# A minibinder against a Pseudomonas CopG family regulator

Target, a CopG family transcriptional regulator from Pseudomonas: MAKEGSIPKKTETLTLRLDPKTKYAIELLARSQKRTLAGAIEWAVERSLSSQMVDTVHGEQPLKTVVDETWYPDDLVGVATLGAHAPHLLNHHESCLWAVIKNTPVLYTELRDAQGKLIYMHQWAQGIIIARDLILEAGIVLSATGELEPIPAKKILELAGEDESFLTKILEEARQAVVPHGTK

Starting binder, 63 residues: MIEIIEATDRVIIIRAKLPPEERGEFIREVEEYLKSNPDLRDFVLSSIRWPEDGSLILTLRRR

Modelled complex:
Amino acid sequence: MAKEGSIPKKTETLTLRLDPKTKYAIELLARSQKRTLAGAIEWAVERSLSSQMVDTVHGEQPLKTVVDETWYPDDLVGVATLGAHAPHLLNHHESCLWAVIKNTPVLYTELRDAQGKLIYMHQWAQGIIIARDLILEAGIVLSATGELEPIPAKKILELAGEDESFLTKILEEARQAVVPHGTK
Amino acid sequence: MIEIIEATDRVIIIRAKLPPEERGEFIREVEEYLKSNPDLRDFVLSSIRWPEDGSLILTLRRR
């Protein structure tokens, strides 16, 4: 029950087929904790996230850390962030979208050291949002044919109202993030 | 620590040094703050940078 003056929260519906014993267990969990069914599920998921360890580009981390860092209201921004941090957690469709974004320098730029360690990332989140239809289209083509069709940076820049100096600035910032020694 | 690196009528840049597990919630809190504040509702999260030093750098731009 919402208190007076509270802001409504957005929720989503999830429909599942569960083993009957599992459904019963969730119902008893909710009753024992005096929670709604959804509240008990959310609690159980949250508890599990802290104990489940996953590999990321920053080393092994709790899944909770990955969820907290990669959840975004825009699903493509989330896909790009998850792809940059833990690409093996992407499903096939998401992997195609990530491949498109990763290979579009105006949207995403990264630098790695000689060992492959990620030392710099930049994500143009608003550009990903604006270029949604282009990214989805290229992802469908990649999934269907195995061929990645490049999205020209100029096309995205025009949609966003930016000029080519924006891309140059992104690339220059990435170059300056590298330690200035002979490893370039 | 959270620092405002730049604040103009077009661009706000925030640098935050946060443990990895706090970064996502911080980003969402910033976005919600923009939407709820009439003076800032024209700003959107434009870019996110993750330099190696553990900083999170957010660029907010007026639409």

Binder strand 3 pairs through backbone hydrogen bonds with the target stretch from I119 to Q126, while binder helix 1 lies against target T65 to Y72. All structures and outcomes here are computed predictions, untested by experiment. Each variant is built on the best design so far, the template, and compared with it.

## Helix 1 and the binder's sheet

The first variant combines E25K, I27R, V44L and S47K. In helix 1, E25 grazes target D68 and I27 rests on target Y72; in strand 3, V44 meets target Q126 and S47 hydrogen-bonds to target H122. The modelled interface deteriorates, and the starting design stays the template. No reliable pose emerges. A charge in place of the hydrophobic I27 may be costly, but no swap is isolated.

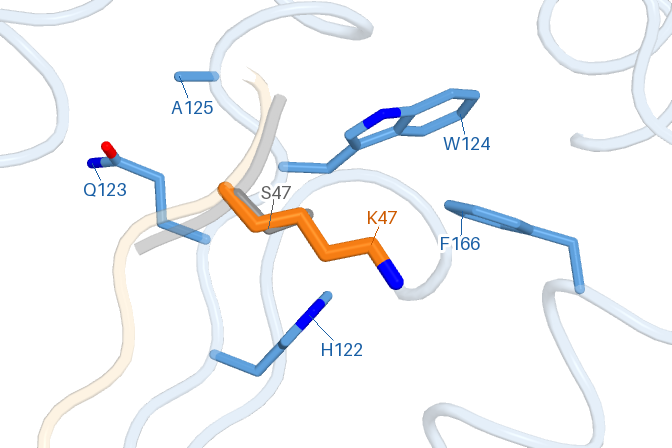
S47K near target H122, Q123 and W124, with the old side chain gray, the new one orange and target residues blue. These views use one predicted model apiece and draw its polar contacts as dashes; the text follows the consensus of the predictions, so the two can differ.

E6K reverses the charge of a strand 1 residue with no stable target contact. This variant is less likely to bind, by the model, and is dropped. Its position on the target is uncertain, and the contacts do not explain why.

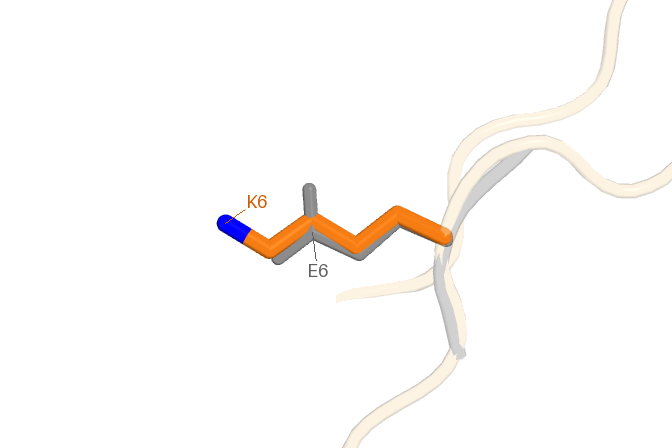
E6K overlaid on the template's pose, with no target residue close enough to draw.

## Strand 3 and its surroundings

R49G removes a strand 3 side chain that lies against target H122 and forms a salt bridge with target E173. The modelled interface improves greatly, and this variant becomes the template. G49 only brushes target Y120, M121 and H122, but binder P51 now meets target Y120, and binder I57 meets target A177. Removing the long arginine probably lets the sheet settle closer, which outweighs the lost salt bridge.

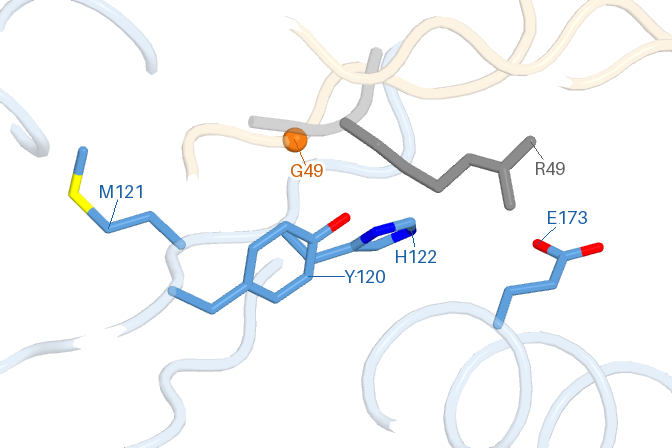
R49G with target Y120, M121, H122 and E173.

In the loop after strand 3, E52F replaces a glutamate that forms a salt bridge with target K117 and contacts target I119. The swap is predicted to be neutral and is not kept. F52 retains the backbone bond to I119 and spreads over target V57, H58 and L118 to M121. The added packing may just offset the lost charge pair.

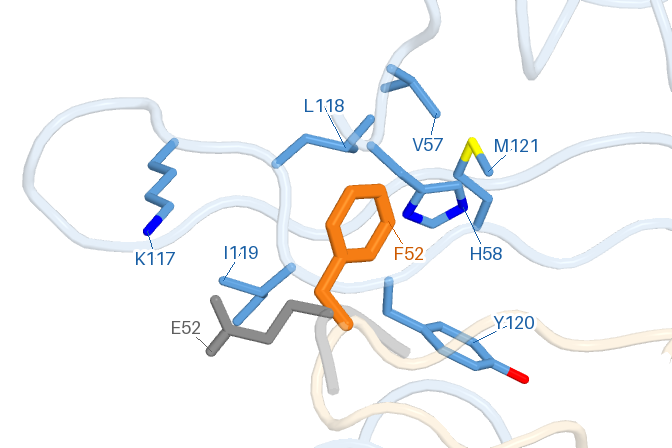
E52F with target V57, H58 and K117 to M121.

S46M changes a strand 3 serine that hydrogen-bonds to target W124 and to the backbone of target A125 and Q126. The result is far inferior by the score, so the serine stays. M46 keeps the backbone bonds and packs against target W124, F166 and I170, but the hydrogen bond to W124 goes, and binder I57 shifts from target A177 to V178. The long side chain seems to displace the sheet.

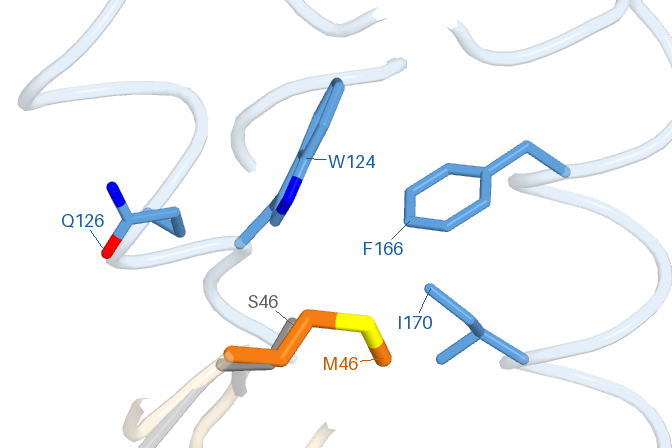
S46M with target W124, Q126, F166 and I170.

Next come R23M, E32R, L45R and I48L. In helix 1, R23 forms a salt bridge with target E69, while E32 has no regular partner. In strand 3, L45 skims target Q126, and I48 sits against target Y72 and bonds to the backbone of target Q123. The modelled interface deteriorates sharply, and the template holds. The model cannot place this variant with confidence. Disturbing the paired strand is a plausible cause, though any of the swaps could contribute.

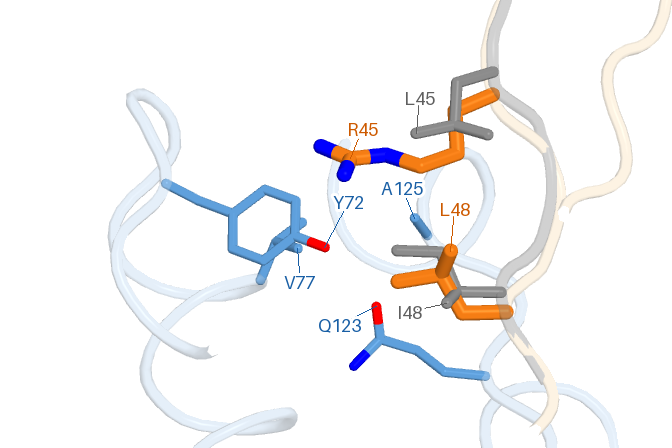
I48L and L45R overlaid on the template's pose, with target Y72, V77, Q123 and A125.

Another variant joins E32D, at that uncontacted helix position, to G49E, W50Y and P51L. G49 lightly meets target Y120 to H122, and P51 rests on target Y120. W50 nestles among target H58, T81, H85, M121 and Q123 and hydrogen-bonds to target E69. The set is predicted to be strongly deleterious and is discarded. D32 stays free, L51 still meets Y120, and E49 contacts Y120 and H122. Y50 hydrogen-bonds to H58 but loses E69, T81 and Q123. A smaller ring may underfill this pocket, and glutamate may crowd position 49; the effects cannot be separated.

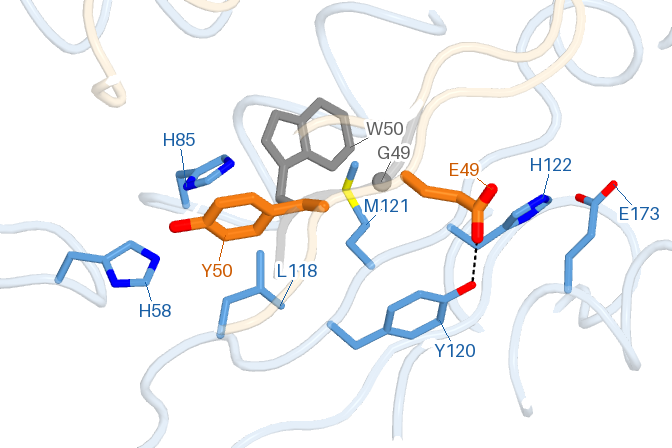
W50Y and G49E with target H58, H85, Y120, M121 and H122.

## The helical face and the strand beside it

R23N shortens the helix 1 residue whose charge pairs with target E69. The modelled interface is about as good as before, and the template keeps R23. N23 still packs against E69 and hydrogen-bonds to it, so a neutral polar partner appears sufficient.

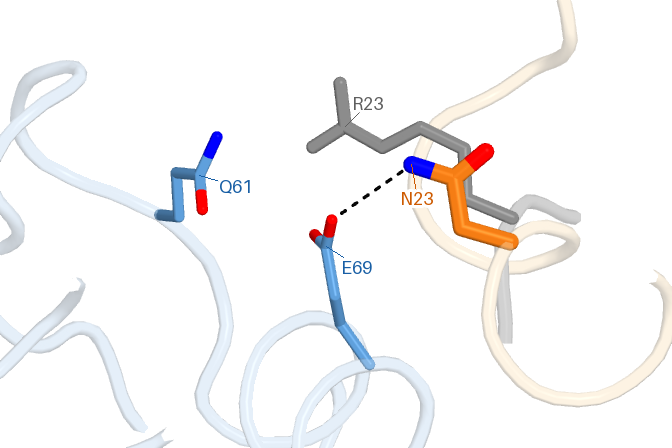
R23N with target Q61 and E69.

Further along the helix, E31M replaces a glutamate with no lasting target contact. The variant is more likely to bind, by the model, and becomes the template. M31 reaches target P73, and binder I5 picks up target H181. A flexible nonpolar side chain suits the proline ring and probably extends the patch that binder I27 forms with target Y72.

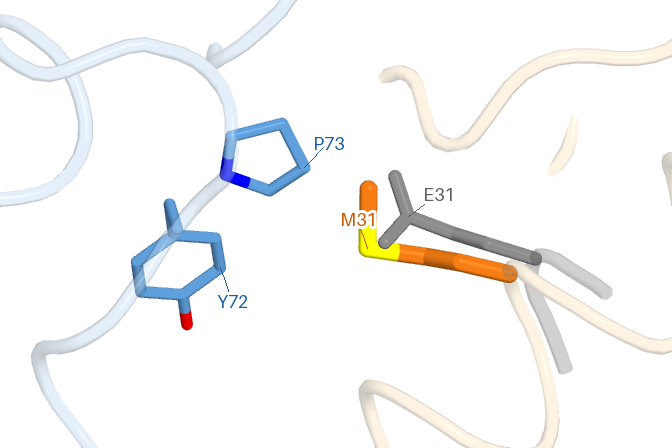
E31M with target Y72 and P73.

K35P, D42G, G49R and P51I follow together. Helix residue K35 and loop residue D42 have no settled contacts, G49 brushes target Y120 to H122, and P51 lies on target Y120. By the score, this variant is far inferior and is set aside. P35 and G42 remain free, I51 keeps Y120, and R49 regains its salt bridge to target E173. However, binder I5, W50 and I57 lose target H181, Q123 and A177, respectively. This fits the earlier cost of arginine at 49, although a helix-breaking proline at 35 could add to it.

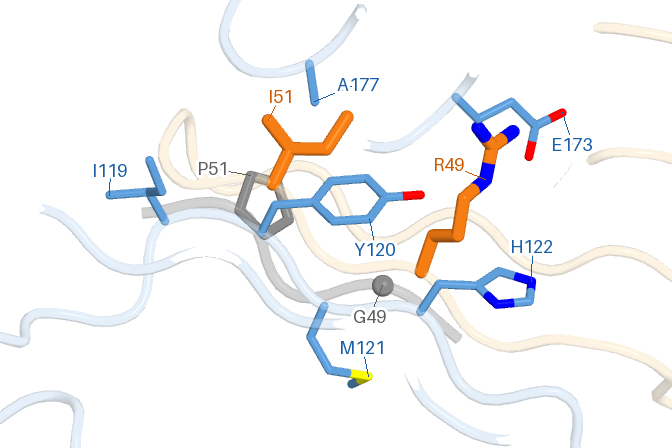
G49R and P51I with target Y120, H122, E173 and A177.

## The edge near the target's C-terminus

K17E reverses a charge on strand 2 that has no consistent target partner. The predicted effect is neutral, leaving the template unchanged. E17 only just reaches target K184, probably too loosely to matter, and binder R28 gains a hydrogen bond to the backbone of target W71.

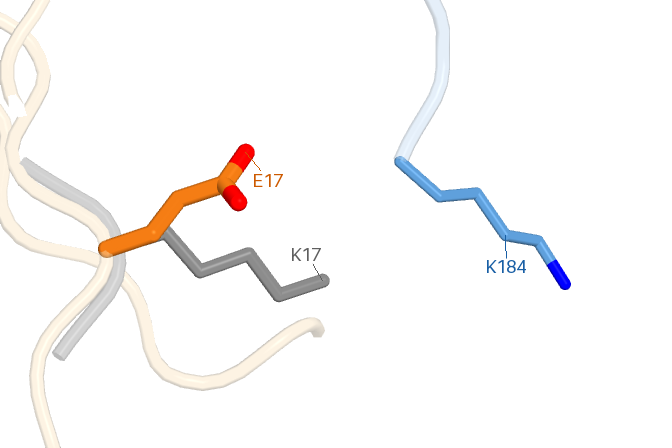
K17E with target K184.

On strand 1, E3R replaces a glutamate that hydrogen-bonds to target H181. The variant is about level by the score and is not adopted. R3 makes only a glancing contact with H181, and binder I5 loses it, suggesting that this edge contributes little.

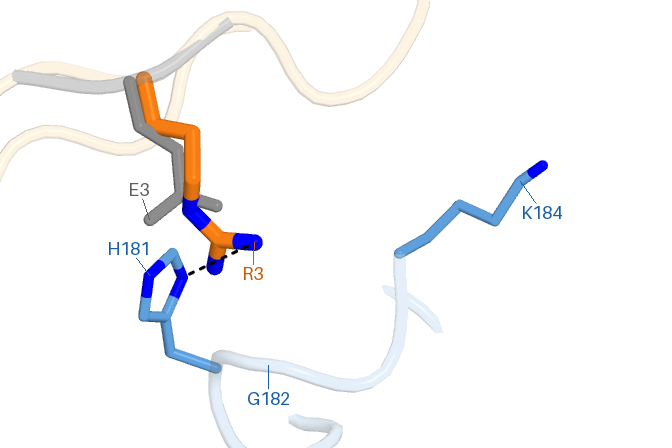
E3R with target H181, G182 and K184.

## Across the helix, strand and loop

G24D, I27M, S46T and E52D span the interface. G24 skims target D68 and E69, I27 rests on target Y72, S46 bonds to the backbone of target A125 and Q126, and E52 engages target K117 and I119. Binding is much less likely, by the model, and none is kept. T46 and D52 preserve their contacts, but D24 only grazes target W71 and M27 draws back from Y72. Binder R23, R28 and M31 lose their salt bridge to target E69, hydrogen bond to target D68 and packing on target P73, respectively. An aspartate facing this acidic patch may push the helix away, though it is not tested alone.

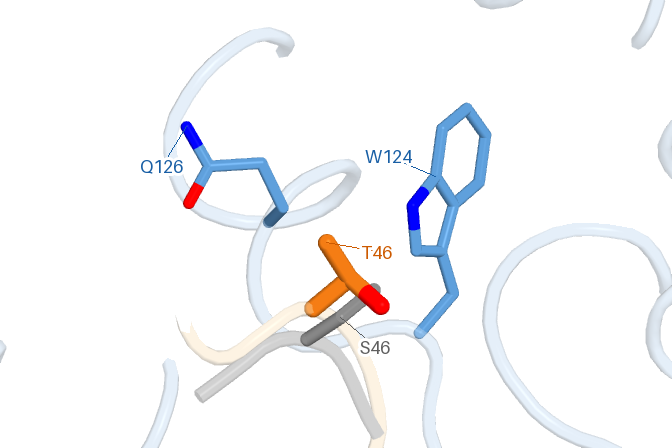
S46T with target W124 and Q126.

The next variant carries K17E, R23K, S46D and E52F. Beforehand, K17 is free, R23 pairs with target E69, S46 makes its backbone bonds, and E52 pairs with target K117. The combination is predicted to be beneficial and becomes the template. E17 remains free, and K23 packs on E69 without a salt bridge. D46 hydrogen-bonds to target W124 and packs on Q126, while F52 again covers target V57, H58 and L118 to M121. Binder R15 gains a hydrogen bond to target H181, as binder I5 and R61 lose contacts. Since K17E and E52F are each neutral alone, the gain may come from S46D, R23K or the swaps acting together.

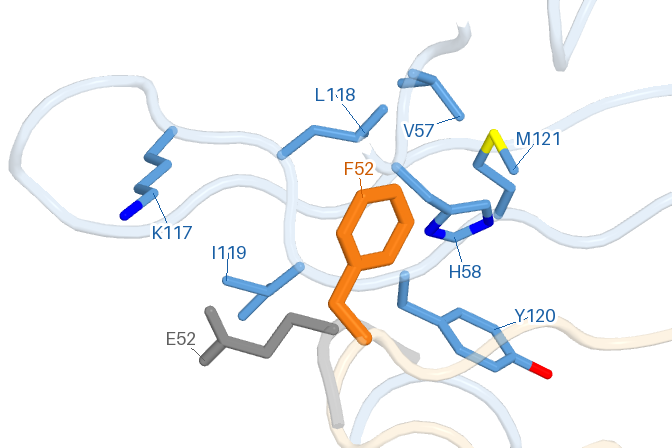
E52F with target V57, H58 and K117 to M121.

G49A adds a methyl group where glycine lightly touches target Y120 to H122. The modelled interface neither improves nor deteriorates appreciably, so glycine stays. A49 packs against Y120 and H122, while binder R28 gains target Y72 and binder R15 loses target H181. There is apparently room for a small side chain.

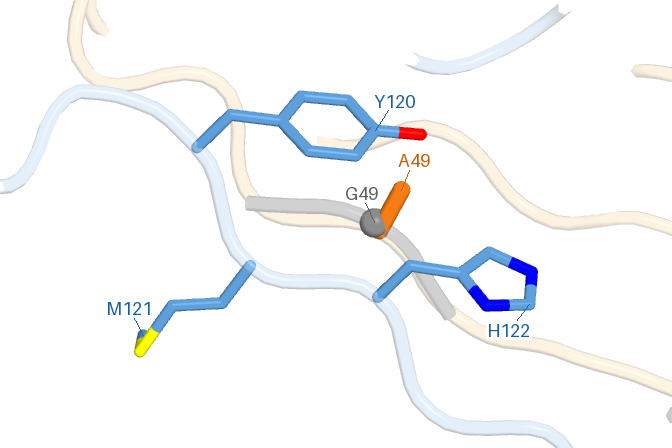
G49A with target Y120, M121 and H122.

## What the target asks of a binder

The best design carries K17E, R23K, E31M, S46D, R49G and E52F. It is far superior to the start by the score, with a confidently predicted interface.

Its sequence: MIEIIEATDRVIIIRAELPPEEKGEFIREVMEYLKSNPDLRDFVLDSIGWPFDGSLILTLRRR

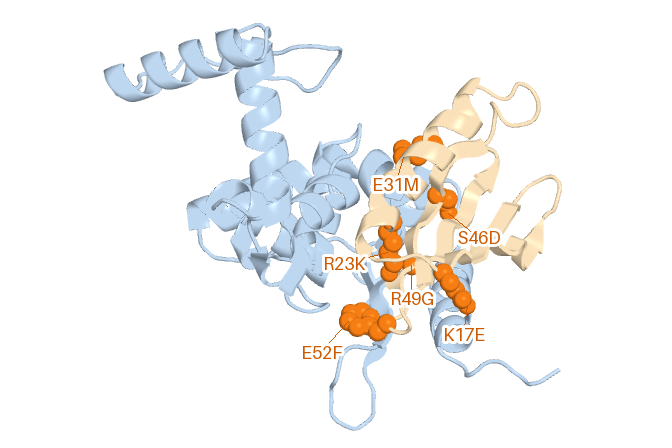
The final complex, with the target pale blue, the binder pale orange and side chains that differ from the start as orange spheres.

The predictions favor a binder whose strand 3 pairs closely with target I119 to Q126, with glycine or alanine at 49. The best design keeps W50 in the pocket by target T81, H85 and M121, and P51 on target Y120. Binder position 46 suits a short polar residue, serine or aspartate, able to hydrogen-bond to target W124. Position 52 accepts either glutamate or phenylalanine.

On the other face, nonpolar side chains at binder 27, 31 and 48 cover target Y72 and P73, while a polar residue at 23 meets target E69 and need not be charged. The predictions argue against arginine at 49, methionine at 46 and, for unexplained reasons, lysine at 6. Shrinking W50, replacing I27 and placing an acid at 24 also look risky, though these appear only alongside other swaps.